# Refining an antibody Fv against ribosomal protein L7Ae

The target was ribosomal protein L7Ae from Bacillaceae: MGKYLNLIGLAYRARKVSLGEDSILQDIRSRKATLVLIANDASGNTRKRLTDKCNSYDIPYRIVGSRQELSHALGKEDRVAVSVKDEGFAKKLMQLIND

The starting Fv, numbered sequentially along each chain, was: VH: QVQLPESGPRLVKPSETLSLTCSVSGESITIENYLWTWIRQHPGKGLEWIGNINNSGRTNYSPSLKTRLTISIDTSKNQFYLRLNSATAADTAVYYCARGWNLGGKGIGAGEIIHVWGQGTTVTVSS VL: DIVMTQSPLSLPVTPGEPASISCRSSQSLDYGNGIDFLDWYLQKPGQSPQLLIYLNDIQKSGVPDRFSGSGSGTYFTLKISRVEAEDVGVYYCMQGLQSPFTFGQGTKVEIK

All structures and outcomes here were computed, not measured in an assay.

## Step 1: heavy A110G + light N33K

Heavy Ala110 had no lasting contact with the target, while light Asn33, in CDR-L1, hydrogen-bonded to the backbone of target Met1 and lay against Lys3. The pair left the predicted hold on the target about as it was. Light Lys33 kept both contacts and added packing against target Met1, and heavy Gly110 stayed clear. Neither replacement was kept.

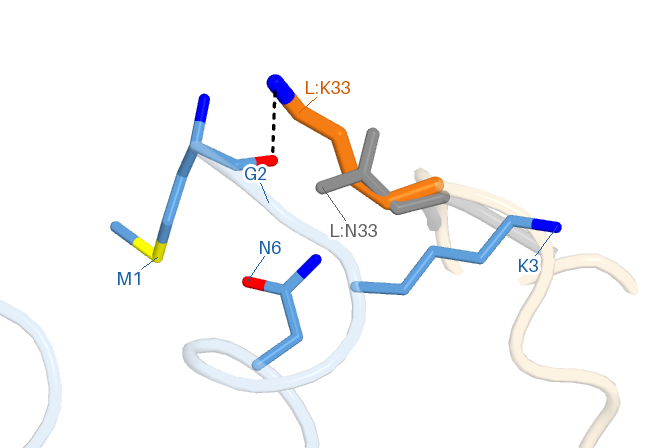
Light N33K near target Met1, Gly2, Lys3 and Asn6, with the old side chain gray, the new one orange and target residues blue. Dashes in these pictures mark polar contacts in a single prediction; a bond that most other predictions lack is treated as absent in the text.

## Step 2: heavy N33W + heavy L103E + light N33H

Heavy Asn33 grazed target Arg13. Heavy Leu103, in CDR-H3, lay against target Arg13 and Ala14 and hydrogen-bonded to Arg13 through its backbone, while light Asn33 touched target Met1 and Lys3. The bottom line was much poorer predicted binding, and no reliable binding mode emerged. Putting a charge in place of the leucine's nonpolar surface was a plausible cause, but the other replacements could also have been responsible.

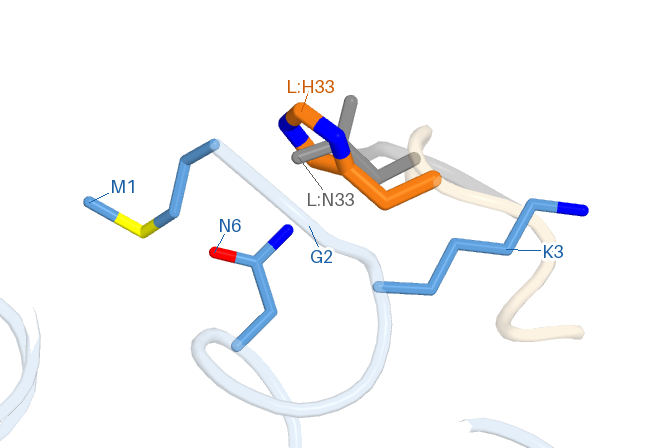
Light N33H beside target Met1, Gly2, Lys3 and Asn6.

## Step 3: light Y31F + light G34I + light L55D

Light Tyr31 rested on target Asn6 and Leu10 and hydrogen-bonded to Arg13. Light Gly34 brushed target Lys3, and light Leu55 skimmed target Leu7, Leu10 and Phe89. Predicted binding after these replacements was far weaker, and the Fv could not be placed with confidence. A carboxylate facing hydrophobic residues, a missing hydroxyl or a bulky residue at a glycine position might each have contributed.

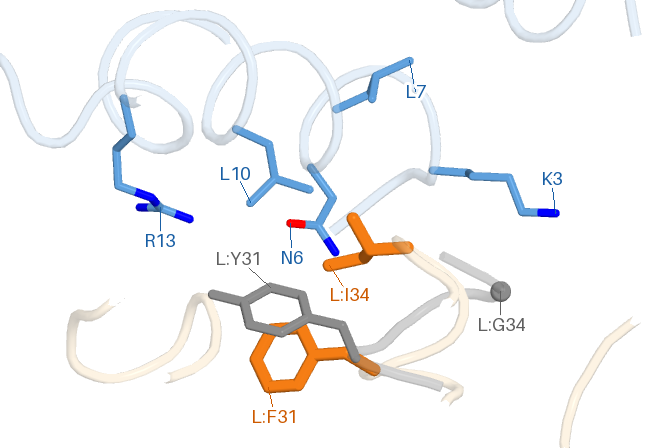
Light G34I and Y31F laid onto the earlier design's pose, with target Lys3, Asn6, Leu7, Leu10 and Arg13.

## Step 4: heavy I31P + light Y31F + light I35G

Heavy Ile31 leaned on target Arg15, light Tyr31 met target Asn6, Leu10 and Arg13, and light Ile35 nestled among target Lys3, Asn6, Leu7 and Leu10. This set seemed to hurt binding in the prediction, leaving the arrangement uncertain. Glycine removed a side chain that had covered one face of a target helix, which made it a suspect, though it was never tested alone.

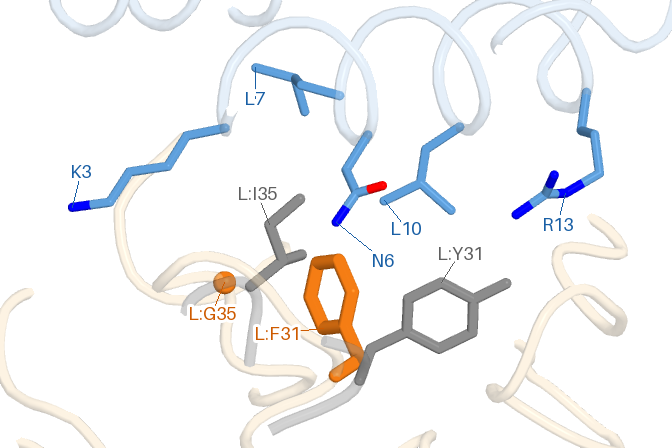
Light Y31F and I35G with target Lys3, Asn6, Leu7, Leu10 and Arg13.

## Step 5: light N33F

This replacement changed only light Asn33, the partner of target Met1 and Lys3. Modelled binding stayed about where it was. The phenylalanine gave up the hydrogen bond to target Met1 and settled against Asn6, suggesting that the bond was dispensable or that the new packing made up for it.

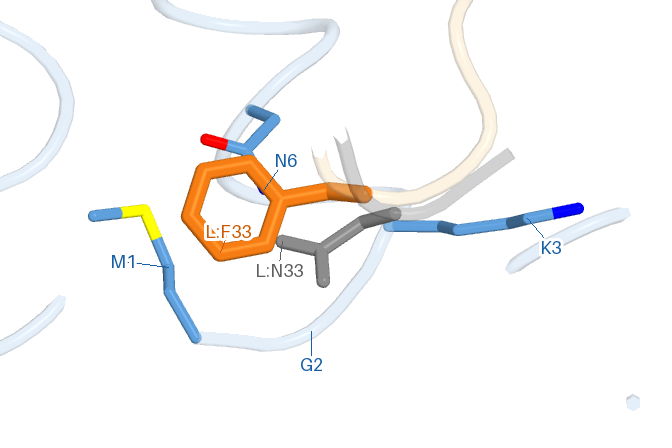
Light N33F next to target Met1, Gly2, Lys3 and Asn6.

## Step 6: heavy G104S

Heavy Gly104, in CDR-H3, had no consistent target contact. With serine there, the Fv was predicted to bind about equally well. The serine just reached target Arg13, while heavy Trp101 lost its hydrogen bond to the backbone of target Ala14. That bond was apparently not essential.

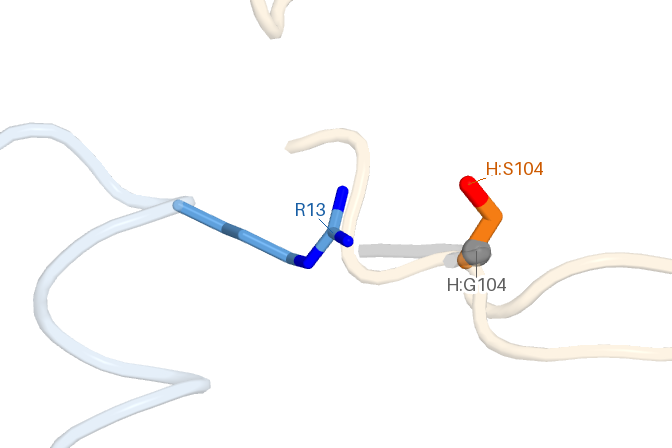
Heavy G104S and target Arg13.

## Step 7: heavy L103P + light L55F

Heavy Leu103 sat against target Arg13 and Ala14, with a backbone hydrogen bond to Arg13, and light Leu55 lay at the edge of target Leu7, Leu10 and Phe89. The pair left the predicted hold looser than that of the best design so far, still the starting Fv. No dependable complex emerged. Proline restricts the backbone and lacks an amide hydrogen, so it may have distorted CDR-H3, although crowding by the phenylalanine was also possible.

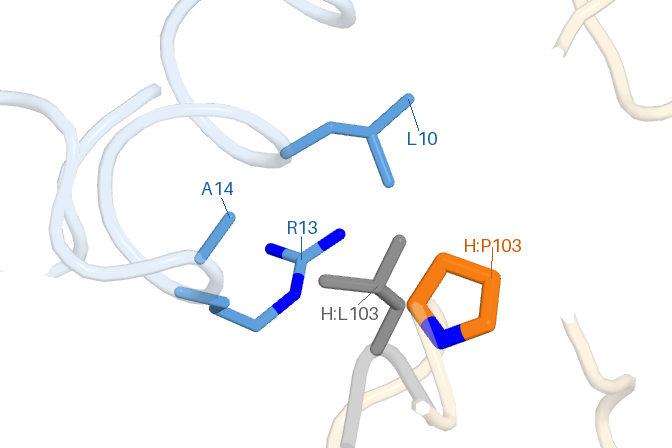
Heavy L103P with target Leu10, Arg13 and Ala14.

## Step 8: heavy S56R + heavy I113V + light K60F

Heavy Ser56 in CDR-H2, heavy Ile113 in CDR-H3 and light Lys60 in CDR-L2 all lacked persistent target contacts. The upshot was improved predicted binding, and this became the best design so far. None of the new residues engaged the target either, so their contacts did not explain the gain. An indirect effect on loop shape was one possibility.

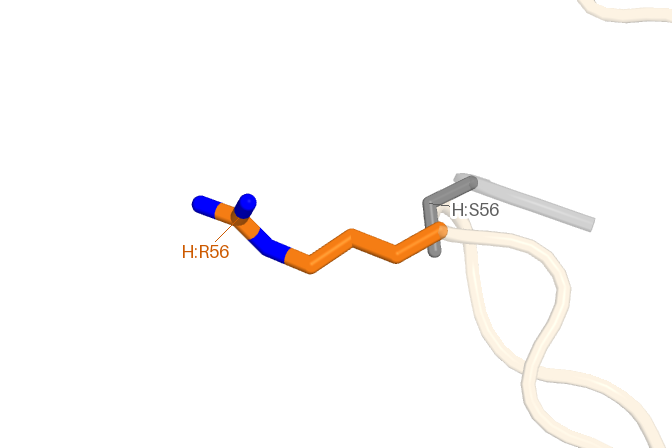
Heavy S56R, with no target residue close enough to draw.

## Step 9: light I58Q

Light Ile58, in CDR-L2, fitted against target Gly88, Phe89 and Lys92. Computed binding after the replacement was far weaker. Glutamine still reached target Gly88 and Lys92 but lost Phe89. Since nothing else was replaced, this pointed to nonpolar contact with that aromatic ring as important, and a polar amide as a poor substitute.

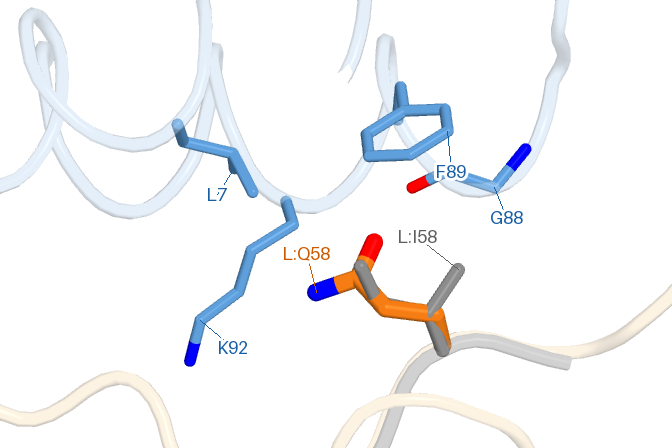
Light I58Q among target Leu7, Gly88, Phe89 and Lys92.

## Step 10: heavy R56S + heavy V113I

Heavy Arg56 and Val113, neither in regular contact with the target, went back to their starting identities while light Phe60 stayed. The reversal seemed to hurt predicted binding, so it was dropped. The restored residues made no lasting contacts either. At least one of the two heavy replacements from step 8 therefore appeared useful, for reasons the contacts did not reveal.

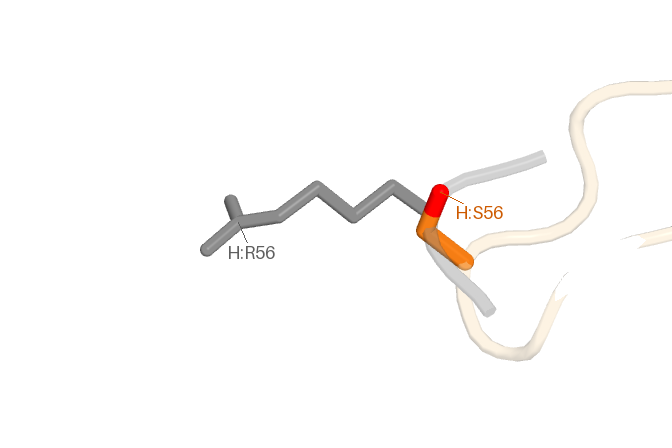
Heavy R56S, with no target residue within drawing range.

## Step 11: light I58T

Light Ile58, resting on target Gly88, Phe89 and Lys92, was now exchanged for threonine. Predicted binding got much worse, and no trustworthy placement was found. Threonine branches like isoleucine but is smaller and polar. Together with step 9, this suggested that the site needed a substantial hydrophobic surface and that branching alone was not enough.

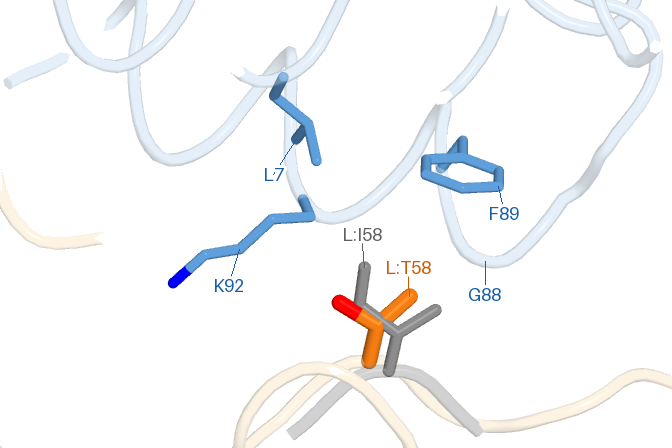
Light I58T facing target Leu7, Gly88, Phe89 and Lys92.

## Step 12: heavy N33D + heavy I108L + light F37L

In the best design so far, heavy Asn33 only brushed target Arg13, while heavy Ile108 and light Phe37 made glancing contact with target Leu10. With these replacements, the Fv was expected to bind far worse.

Neither new leucine kept in touch with target Leu10. Around target Arg15, heavy Asp33 made a backbone hydrogen bond and heavy Glu32 moved in, but heavy Ile31 and Tyr34 lost their packing. Light Tyr31 gained a hydrogen bond to target Arg13, and light Leu55 closed on target Phe89. The lost nonpolar contacts may have outweighed these gains, though no single replacement could be blamed.

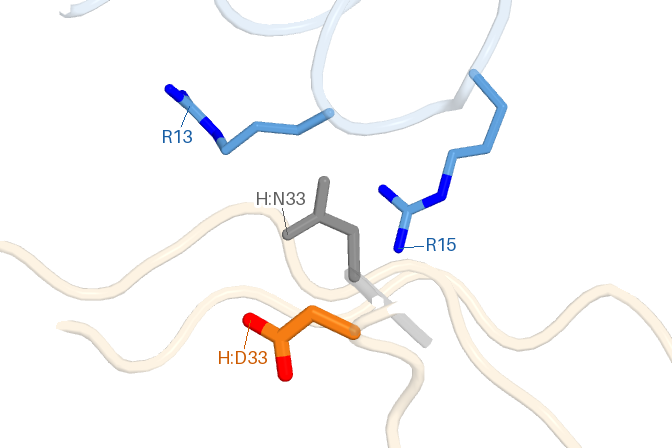
Heavy N33D with target Arg13 and Arg15.

## Step 13: heavy E112L + light Y31D

Heavy Glu112 had no stable target contact, and by this stage neither did light Tyr31. The bottom line was improved predicted binding, and both replacements were carried forward. Light Asp31 hydrogen-bonded to target Asn6, heavy Asn33 gained a hydrogen bond to the backbone of target Arg13, and heavy Leu112 stayed off the target. A short carboxylate is a good acceptor for an asparagine amide, which may have helped, but the two replacements were not separated.

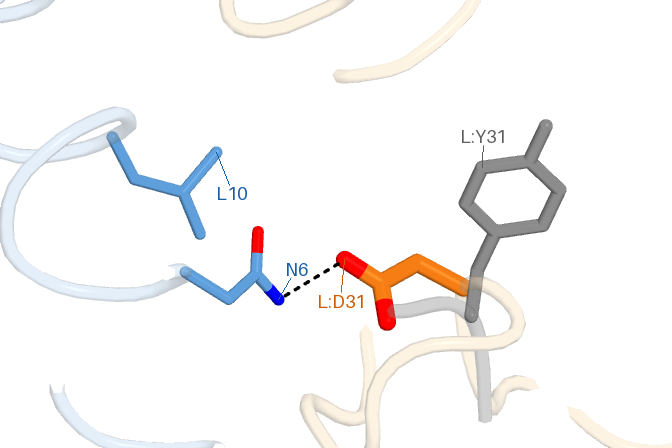
Light Y31D near target Asn6 and Leu10.

## Step 14: light N33K

Light Asn33 now lay against target Asn6 and made a backbone hydrogen bond to it. Predicted binding after the replacement was stronger, and the lysine was kept. It made the same contacts, so these offered no explanation. Lysine had brought no gain in step 1 alongside heavy A110G, so its value probably depended on context, perhaps on the negative charge of nearby light Asp31.

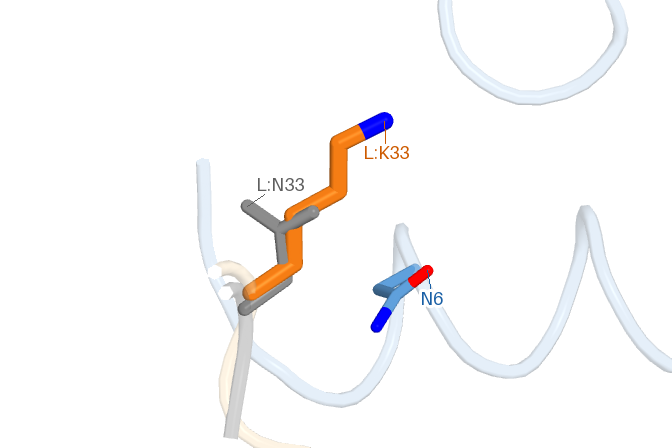
Light N33K and target Asn6.

## Step 15: heavy N102L + light D31S + light I58D

Heavy Asn102 grazed target Arg13, light Asp31 hydrogen-bonded to target Asn6, and light Ile58 covered target Gly88, Phe89 and Lys92. The combination seemed to hurt modelled binding badly, and gave no well-defined complex. Aspartate at light 58 might have looked like a partner for target Lys92, but the result matched the earlier losses with polar residues there. The other two replacements may have added to the damage.

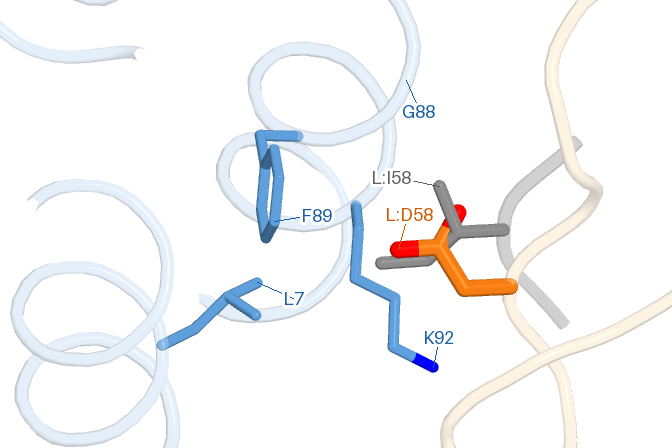
Light I58D with target Leu7, Gly88, Phe89 and Lys92.

## Step 16: heavy G111L

Heavy Gly111, in CDR-H3, made no sustained contact with the target. With leucine in its place, predicted binding got better, giving a new best design so far. The leucine did not engage the target, and heavy Tyr34 lost its packing against target Arg15, so the contacts did not account for the gain. Replacing a flexible glycine may have steadied the loop.

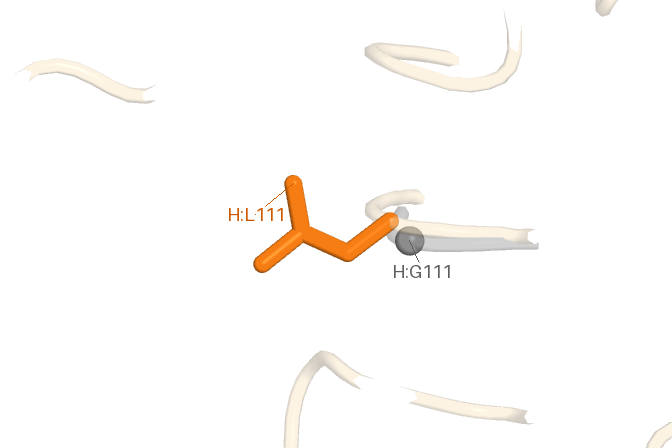
Heavy G111L, with no target residue near enough to show.

## Step 17: light K33I

Light Lys33 touched target Met1 and Asn6, with a backbone hydrogen bond to the latter. With isoleucine there, the Fv was predicted to bind worse, so lysine stayed. Isoleucine preserved the contacts with target Asn6 but lost Met1, and heavy Trp101 came away from target Phe89. Lysine's reach or charge may have suited this edge of the interface better in the remodelled loop.

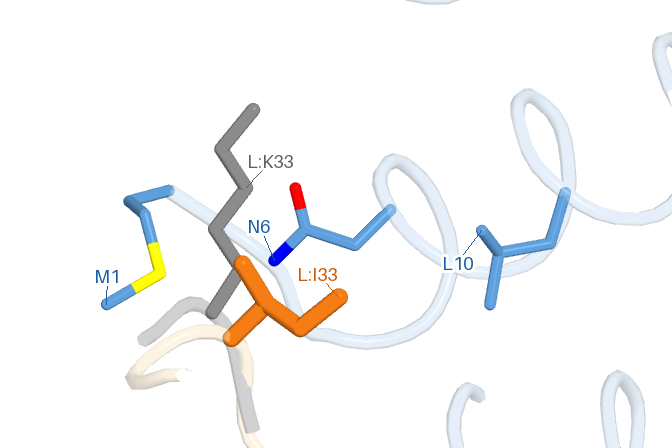
Light K33I beside target Met1, Asn6 and Leu10.

## The final design and what the predictions favored

The best design overall came from step 16: VH: QVQLPESGPRLVKPSETLSLTCSVSGESITIENYLWTWIRQHPGKGLEWIGNINNRGRTNYSPSLKTRLTISIDTSKNQFYLRLNSATAADTAVYYCARGWNLGGKGIGALLVIHVWGQGTTVTVSS VL: DIVMTQSPLSLPVTPGEPASISCRSSQSLDDGKGIDFLDWYLQKPGQSPQLLIYLNDIQFSGVPDRFSGSGSGTYFTLKISRVEAEDVGVYYCMQGLQSPFTFGQGTKVEIK

It carried heavy S56R + G111L + E112L + I113V and light Y31D + N33K + K60F, and its predicted binding was far better than that of the starting Fv, with a confidently modelled interface.

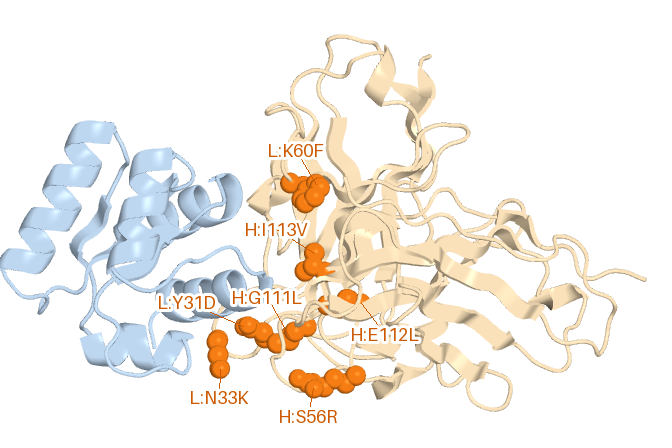
The whole final complex, with the target pale blue, the Fv pale orange and side chains that differ from the start as orange spheres.

The predictions favored nonpolar cover for the target's helices. The clearest case was light Ile58 against target Gly88, Phe89 and Lys92. Light Tyr54 and heavy Trp101 brought aromatic rings to target Phe89, light Ile35 covered target Leu7 and Leu10, and light Phe37 also met Leu10. Heavy Leu103 spanned target Leu10, Arg13 and Ala14, with its backbone bonded to Arg13.

Polar partners surrounded that patch. Light Asp57 formed a salt bridge with target Lys92, light Asp31 and Lys33 engaged target Asn6, and heavy Asn33 bonded to the backbone of target Arg13. Target Arg15 received a salt bridge from heavy Glu27, a hydrogen bond from heavy Tyr34 and packing from heavy Ile31. Away from direct contact, the predictions favored heavy Leu111 and the heavy Arg56 and Val113 pair.

They argued most firmly against polar residues at light 58, and also against trading light Lys33 for isoleucine. On the weaker evidence of combined replacements, they disfavored charge or proline at heavy 103, aspartate or phenylalanine at light 55, and smaller side chains at light 35 and 37.